# Designing a minibinder against a DUF2508 protein

A lone phenylalanine supplies the only aromatic ring at the binding site of this target, a DUF2508 domain-containing protein from Syntrophomonas. It lies beside leucines and isoleucines on two helices joined by a short loop, and acidic side chains border this hydrophobic patch.

Target sequence: MKICATIWDWACNYLVLKEDDESKKEVSLEDMLQDAHREVQEAENLFARVEDEEMIDYAILNLQAAEKRYNYLLKIMKEQGKAEESLES

The starting binder has 69 residues: QNSLESLLKVIEEALKFIKENAGDPDFVREAIEERLEKFREEYPGEFSDRLYELVKEFLFRRLREAAAQ

Backbone model:
Amino acid sequence: MKICATIWDWACNYLVLKEDDESKKEVSLEDMLQDAHREVQEAENLFARVEDEEMIDYAILNLQAAEKRYNYLLKIMKEQGKAEESLES
Amino acid sequence: QNSLESLLKVIEEALKFIKENAGDPDFVREAIEERLEKFREEYPGEFSDRLYELVKEFLFRRLREAAAQ
């Protein structure tokens, strides 16, 4: 199982790189931001379903971590968008 | 870090308050809202508005369950 997952991941990465001719760029900051946003939503859903008081600590920490990642990527995306927009400046 | 420990303590105290006062749920609800708002003022910007709503919803659910007993 562990080794199979690793080989599968390697094959997927290889195929992506080979098909990445036009955008050939990084999995974009936009894609990362979308994933981070989904992680925030998942953390919120976990919080909403917490029934065990001992899990509340985890739910708060999990949500805070997801929010920090999302906010950081959002900040970087805004700075990058600003740099691209500087054509007029 | 200190703000997280403080929030968890507020939640623990609120859960105890719920158990002890479930017979007057409107009173408990008002007290919980007041305490969370005071905590927000003590630690401005430390926690998202969404997190406060989720904490409040969790406590209100516990209150509803305790009041049903």

The binder's first helix meets the target from Glu53 to Leu61, and a binder loop reaches target Gln64 and Glu67. Its third helix crosses target Phe47 and continues to the target loop at Val50 and Glu51. All structures and effects on binding here are a computational model's plausible guesses, not measurements. Each design applies one or more swaps to the incumbent, the best binder so far, and is compared with it. Swapped residues always belong to the binder.

Design 1. The swap is Leu4 to His, in the first helix, where the leucine rests against target Ile60 and Leu61. The modelled interface improves, and this design becomes the incumbent. Histidine keeps those contacts and adds a hydrogen bond to target Asp57, while binder Leu51 now reaches target Gln64. A ring that can both pack and donate a hydrogen bond probably suits this boundary between hydrophobic and acidic surface.

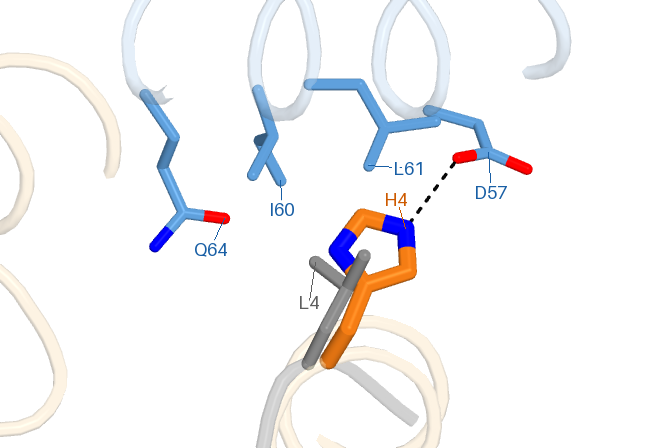
Leu4 to His beside target Asp57, Ile60, Leu61 and Gln64, with the old side chain gray, the new one orange and target residues blue. Here and below, any dashes link polar atoms that lie close in one sampled model; the text counts only contacts that most of the models share.

Design 2. Glu46 to Lys reverses the charge of a loop residue that only grazes target Gln64. The modelled interface is essentially unchanged, so the incumbent stays. Lys46 forms a backbone hydrogen bond with Gln64, an interaction that probably owes little to the new charge.

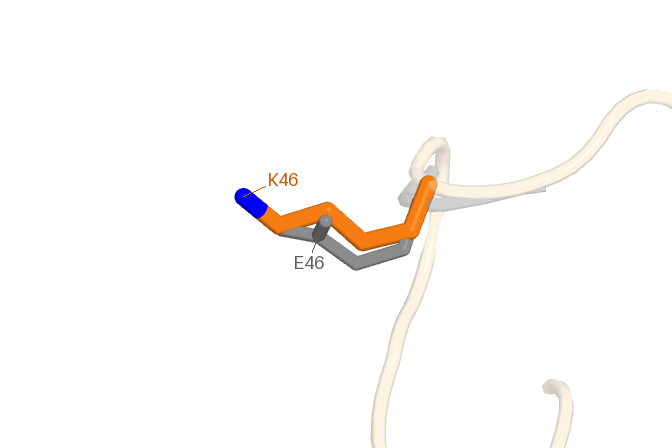
Glu46 to Lys, with no target residue close enough to draw.

Design 3. The third helix takes Val55 to Trp, Arg61 to Tyr and Arg62 to His. The valine touches target Phe47, while Arg61 hydrogen-bonds to the target backbone at Ala48 and Val50, and Arg62 does so at Glu51. The modelled interface deteriorates sharply, and the swaps are dropped. No reliable binding geometry emerges. Crowding by tryptophan and loss of the arginine bonds are both plausible causes.

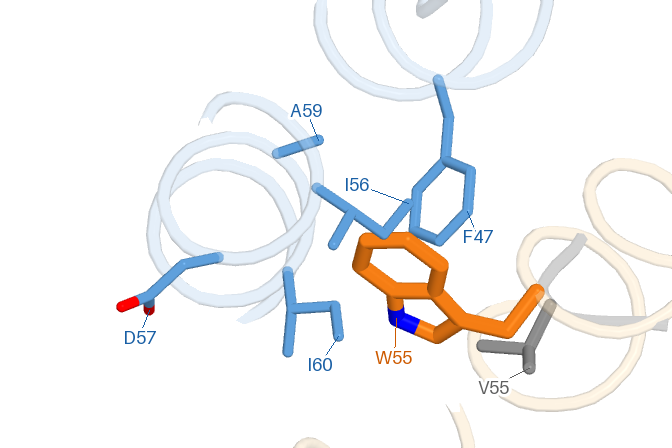
Val55 to Trp, laid onto the earlier design's pose, near target Phe47, Ile56 and Ile60.

Design 4. Leu51 to Ile, Tyr52 to Leu and Glu65 to Lys also fall in the third helix. Of the old residues, only Leu51 steadily contacts the target, at Leu63 and Gln64. Here the modelled interface improves, and all three swaps carry forward. Ile51 extends its packing to target Glu67, Lys65 forms a salt bridge with target Glu51, and Leu52 makes no lasting contact. Binder Phe58 also reaches Glu51, and binder Arg61 adds a bond to the backbone of target Phe47. A positive charge beside the acidic loop is an attractive explanation, although its share cannot be separated.

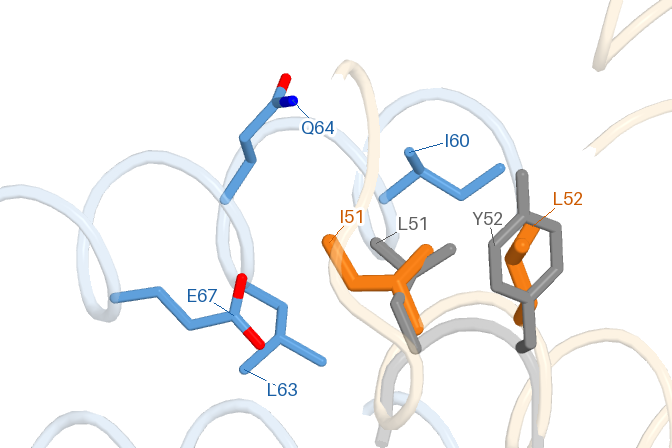
Leu51 to Ile and Tyr52 to Leu, with target Ile60, Leu63, Gln64 and Glu67.

Design 5. Ile11 to Val in the first helix joins Val55 to Ile and Phe58 to Met in the third. In the incumbent, Ile11 touches target Ile56, Val55 touches target Ile60, and Phe58 lies against target Val50, Glu51 and Ile56. The modelled interface deteriorates, leaving the incumbent in place. Val11 retains its contact and Ile55 adds target Phe47, but Met58 leaves Val50 and Glu51 for Phe47. Binder Arg61 loses its bonds to Phe47 and Val50, and binder Arg50 its packing with target Glu44. A looser hold around the target loop may outweigh a new salt bridge from binder Lys19 to target Glu53.

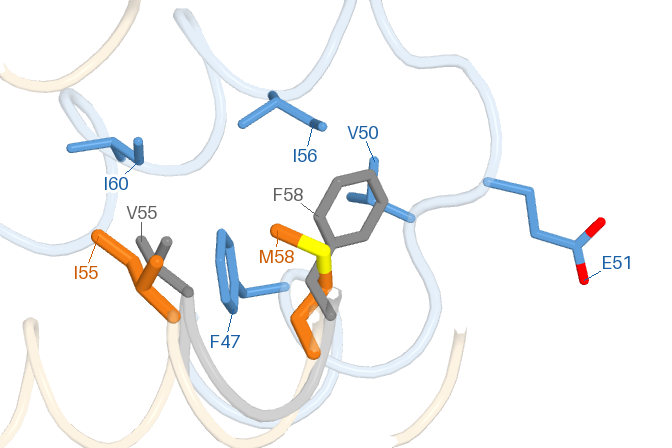
Phe58 to Met and Val55 to Ile, with target Phe47, Val50, Glu51, Ile56 and Ile60.

Design 6. The swaps are His4 to Leu, Ile51 to His and Arg62 to Lys. His4 meets target Asp57, Ile60 and Leu61; Ile51 meets target Leu63, Gln64 and Glu67; Arg62 bonds to the backbone of target Glu51. The modelled interface deteriorates greatly, and none is kept. Lys62 preserves its bond, but Leu4 retains only Leu61. His51 trades Glu67 for target Phe47 and Ile60, and the incumbent's backbone bond between binder Glu46 and Gln64 disappears. Undoing design 1 probably contributes, as may pressing a polar ring against hydrophobic surface.

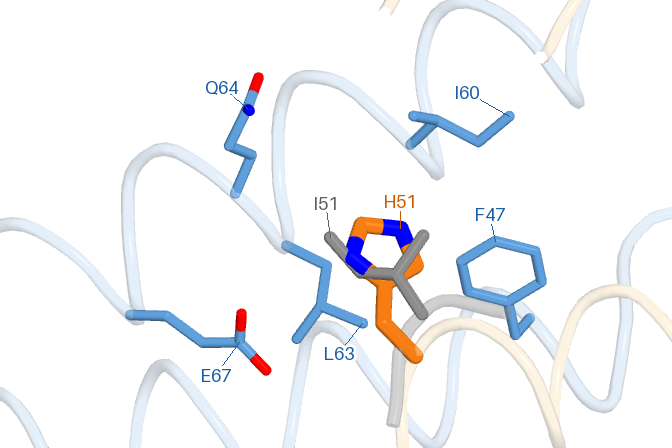
Ile51 to His among target Phe47, Ile60, Leu63, Gln64 and Glu67.

Design 7. Ile11 to Arg, Leu54 to Asn and Arg61 to Tyr involve both contacting helices. Ile11 sits against target Ile56, Leu54 covers target Glu44 and Phe47, and Arg61 bonds to the target backbone at Phe47, Ala48 and Val50. A large deterioration of the modelled interface follows, and the incumbent stands. The binder cannot be placed with confidence. Polar groups in place of hydrophobic packing may be responsible, and tyrosine is unlikely to reproduce arginine's bonds.

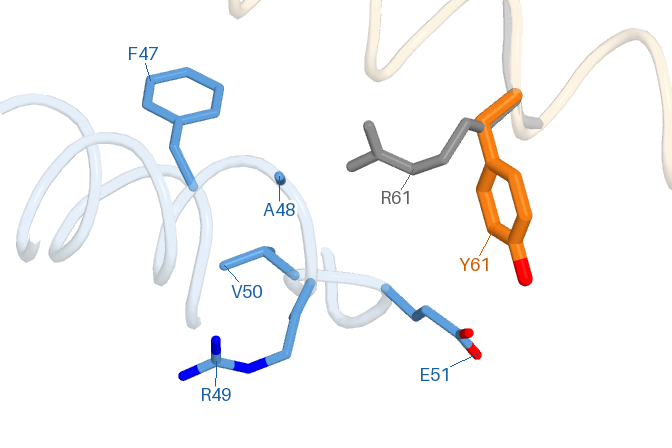
Arg61 to Tyr, laid onto the earlier design's pose, beside target Phe47 through Glu51.

Design 8. Leu7 to Asn, Ser48 to Asn and Phe58 to Ser alter the first helix, the loop and the third helix. Leu7 contacts target Ile60, Ser48 hydrogen-bonds to target Glu67, and Phe58 covers target Val50, Glu51 and Ile56. The modelled interface deteriorates severely, so the design is discarded. Its placement is too uncertain to assign contacts, but replacing large hydrophobic side chains with smaller polar ones probably removes important packing.

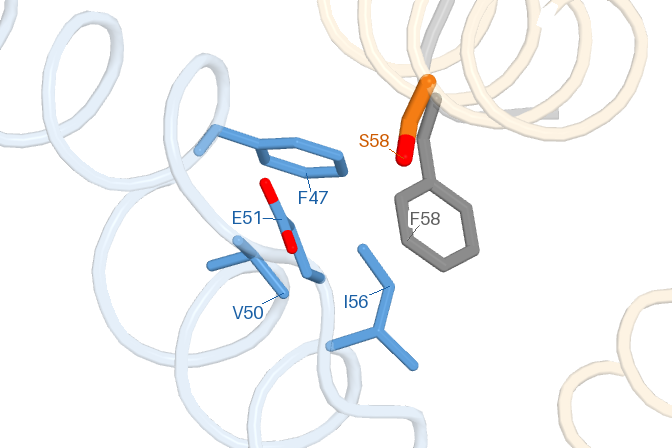
Phe58 to Ser, laid onto the earlier design's pose, with target Phe47, Val50, Glu51 and Ile56.

Design 9. Leu15 to Ile, in the first helix, accompanies Arg61 to Ala and Lys65 to Gln. Leu15 touches target Glu53, Arg61 holds the backbone leading into the target loop, and Lys65 pairs with target Glu51. With these swaps the modelled interface deteriorates, and they are set aside. Ile15 still meets Glu53, but Ala61 and Gln65 have no steady partners, and binder Ile11 loses target Ile56. The missing hydrogen bonds and salt bridge seem the likeliest cause.

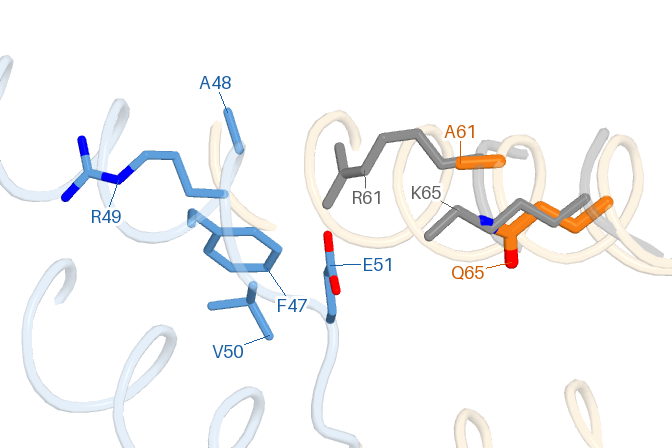
Arg61 to Ala and Lys65 to Gln, beside target Phe47 through Glu51.

Design 10. This design combines Phe17 to Ile, Val55 to Thr and Phe58 to Tyr. Phe17, in the first helix, has no regular target contact, Val55 touches target Ile60, and Phe58 covers target Val50, Glu51 and Ile56. The modelled interface improves, giving a new incumbent. Tyr58 keeps the ring's contacts and adds a hydrogen bond to the Glu51 backbone. Thr55 merely brushes target Phe47 and Ile60, and Ile17 stays out of the interface. The added bond may help, but no swap is tested alone.

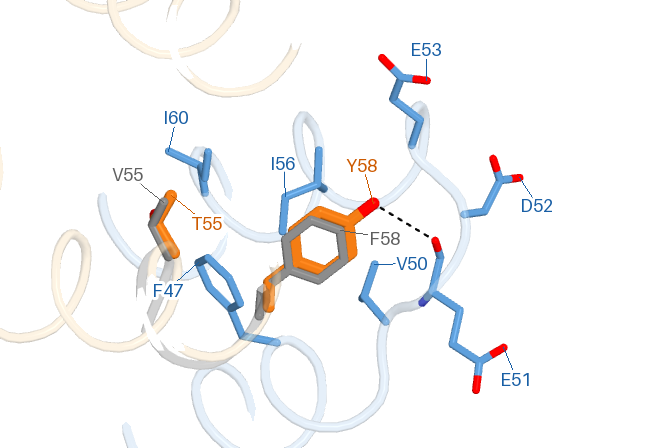
Phe58 to Tyr and Val55 to Thr, with target Phe47, Val50, Glu51, Ile56 and Ile60.

Design 11. The first helix receives Leu7 to Glu, Glu12 to Asp and Leu15 to Tyr. Leu7 lies against target Ile60 and Leu15 against target Glu53, which Glu12 just reaches. The modelled interface deteriorates steeply, and the incumbent is retained. Glu7 now presses a charged side chain against Ile60, Asp12 sits near the like-charged Glu53, and Tyr15 makes no steady contact. Binder Tyr58 also loses its hydrogen bond. Charge repulsion and poorer hydrophobic packing probably act together.

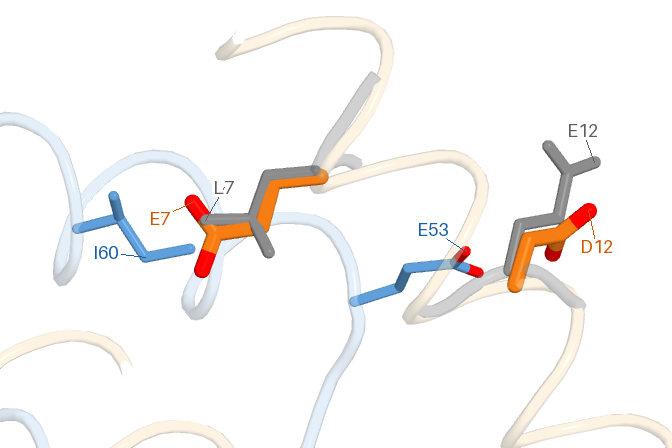
Leu7 to Glu and Glu12 to Asp, with target Glu53 and Ile60.

Design 12. Phe27 to Tyr comes with Tyr58 to Phe and Arg62 to Met. Phe27, in the second helix, has no steady target partner, whereas Tyr58 and Arg62 both bond to the backbone of target Glu51. The modelled interface holds about level, and the incumbent remains. Both bonds vanish, but Phe58 packs against target Val50, Glu51, Asp52 and Ile56, and Met62 against Glu51. Tyr27 gains no contact. Packing apparently suffices here, which cautions against crediting the tyrosine hydroxyl for design 10.

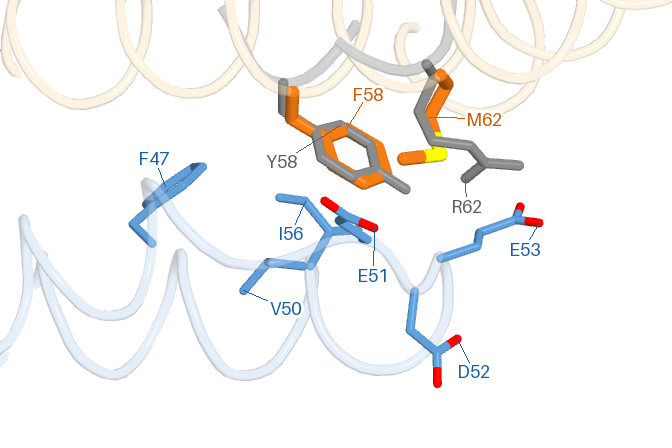
Tyr58 to Phe and Arg62 to Met, with target Phe47, Val50 through Glu53, and Ile56.

Design 13. Ala14 to Gln lengthens a first-helix residue that has no lasting contact with the target. Little changes in the modelled interface, and the swap is not adopted. Glutamine finds no partner either, which probably explains the indifference.

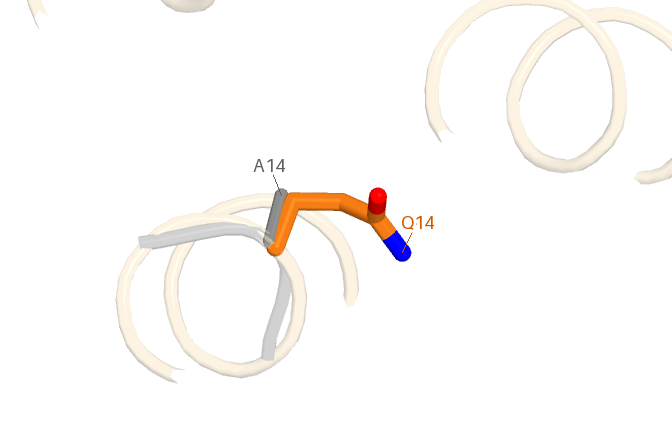
Ala14 to Gln, with no target residue near enough to show.

Design 14. Arg61 to Lys exchanges one positive side chain for another. The arginine leans on target Ala48 and bonds to the target backbone at Phe47, Ala48 and Val50. The modelled interface deteriorates, so arginine stays. Lysine keeps only the bond to Ala48. Charge alone therefore seems insufficient: arginine's broad guanidinium group can span backbone carbonyls that lysine's compact amino group apparently cannot reach together.

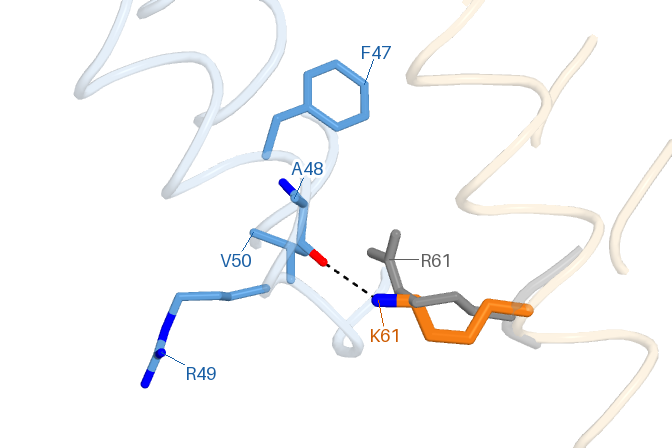
Arg61 to Lys beside target Phe47, Ala48, Arg49 and Val50.

Design 15. Arg61 to Glu puts a negative charge at the same position, where arginine holds the backbone at the end of the target helix. Again the modelled interface deteriorates, and the swap is rejected. Glu61 has no steady contact, binder Tyr58 loses target Glu51, and binder Arg50 stops packing against target Glu44. New contacts, from binder Leu8 to target Ile56 and from binder Thr55 and Tyr58 to target Phe47, do not compensate. The likely reason is that a carboxylate cannot donate hydrogen bonds to carbonyls.

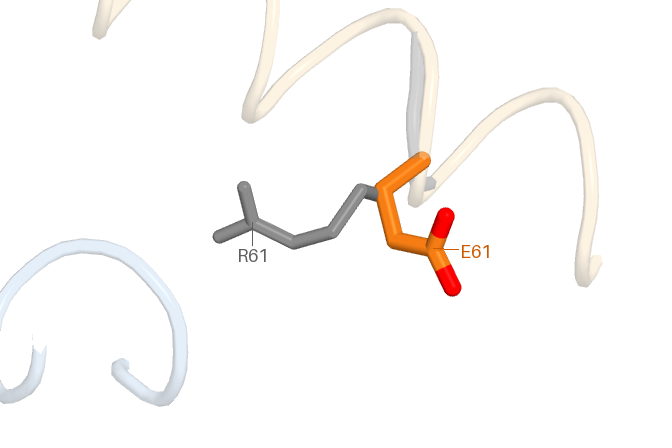
Arg61 to Glu, with the old binder laid onto the new pose and no target residue close enough to draw.

Design 16. Arg62 to Met is made alone, at a residue that bonds to the backbone of target Glu51. The modelled interface is about as good as before, and the incumbent is kept. Methionine rests against Glu51 instead. Unlike its neighbour at position 61, this arginine appears replaceable, perhaps because packing offsets the lost bond.

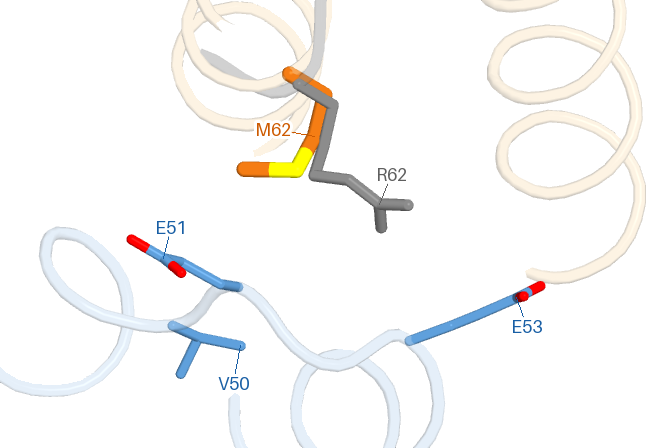
Arg62 to Met with target Val50, Glu51 and Glu53.

Design 17. Glu12 to Arg and Lys56 to Arg are combined with Arg62 to Met. Glu12 skims target Glu53, Lys56 in the third helix has no steady partner, and Arg62 bonds to target Glu51. No appreciable change appears in the modelled interface, so nothing carries forward. Arg12 lies against Glu53, Met62 touches Glu51, and Arg56 remains unengaged. Opposite charges might be expected to help, but Arg12 forms no salt bridge in the model.

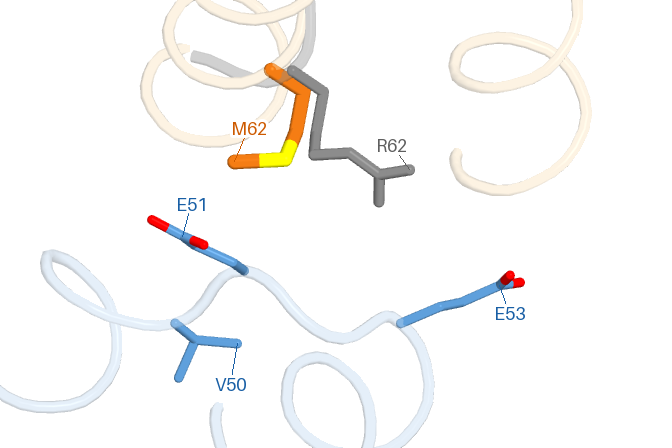
Arg62 to Met beside target Val50, Glu51 and Glu53.

Design 18. The swaps are Glu12 to Arg, Tyr58 to Phe and Arg62 to Met. Glu12 lightly touches target Glu53, and the other two bond to the backbone of target Glu51. The modelled interface stays much the same, and the incumbent keeps its place. Arg12 meets Glu53, Met62 meets Glu51, and Phe58 preserves the ring's contacts with target Val50, Glu51 and Ile56. The ring again seems to matter more than its hydroxyl.

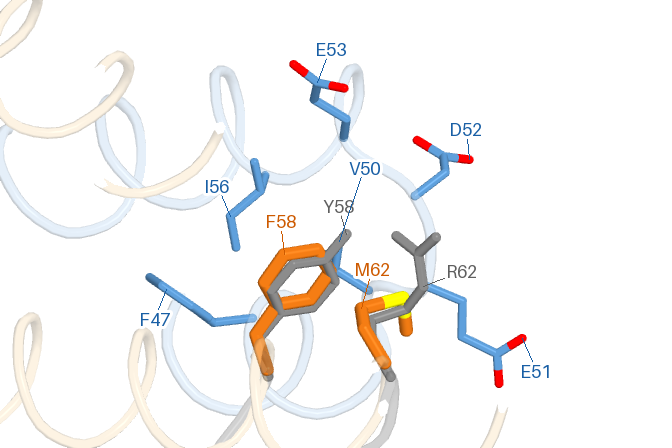
Tyr58 to Phe and Arg62 to Met near target Phe47, Val50 through Glu53, and Ile56.

Design 19. Glu33 to Asp shortens a second-helix side chain with no steady target contact. This leaves the modelled interface effectively unchanged, and the swap is not retained. Aspartate keeps the charge and likewise stays out of the interface, so it presumably has little to affect.

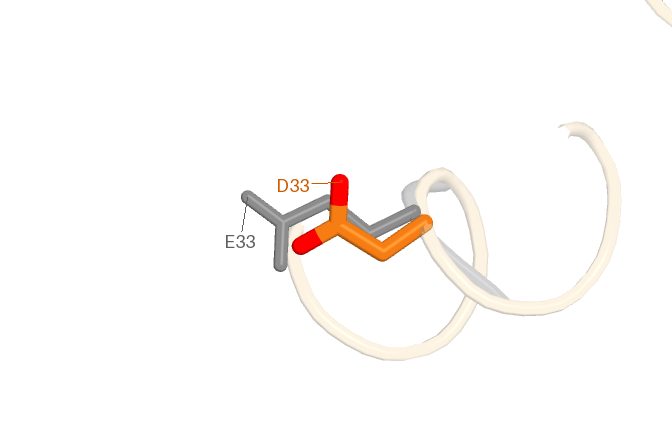
Glu33 to Asp, with no target residue within drawing range.

The best binder overall is design 10: QNSHESLLKVIEEALKIIKENAGDPDFVREAIEERLEKFREEYPGEFSDRILELTKEYLFRRLRKAAAQ

It carries Leu4 to His, Phe17 to Ile, Leu51 to Ile, Tyr52 to Leu, Val55 to Thr, Phe58 to Tyr and Glu65 to Lys. Its interface is predicted with confidence and is greatly improved over that modelled for the starting binder.

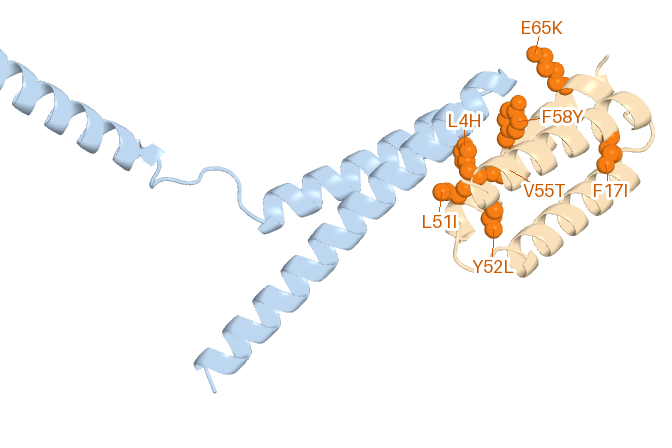
The whole final complex, with the target pale blue, the binder pale orange and side chains that differ from the start as orange spheres.

For this target, the predictions favor hydrophobic side chains over the central patch and hydrogen-bond donors or positive charges around it. Binder Leu7, Ile11, Ile51 and Leu54 cover target Ile60, Ile56, Leu63 and Phe47, respectively, and the binder's own Phe47 lies against target Ile60 and Gln64. Position 58 does best with an aromatic ring, whether tyrosine or phenylalanine.

At the edges, single swaps give the clearest guidance: histidine is favored over leucine at position 4, beside target Asp57, and arginine over lysine or glutamate at position 61, against the target backbone. The best model also pairs binder Lys65 with target Glu51, binder Arg50 with target Glu44 and binder Ser48 with target Glu67, although their separate contributions are untested. Position 62 accepts arginine or methionine, and the swaps at positions 14 and 33, outside the interface, make little difference.

The predictions disfavor replacing binder Arg61. On the less certain evidence of combined swaps, they also disfavor losing the ring at position 58, putting polar or charged side chains at positions 7, 11, 51 and 54, and bringing more negative charge close to the target's acidic border.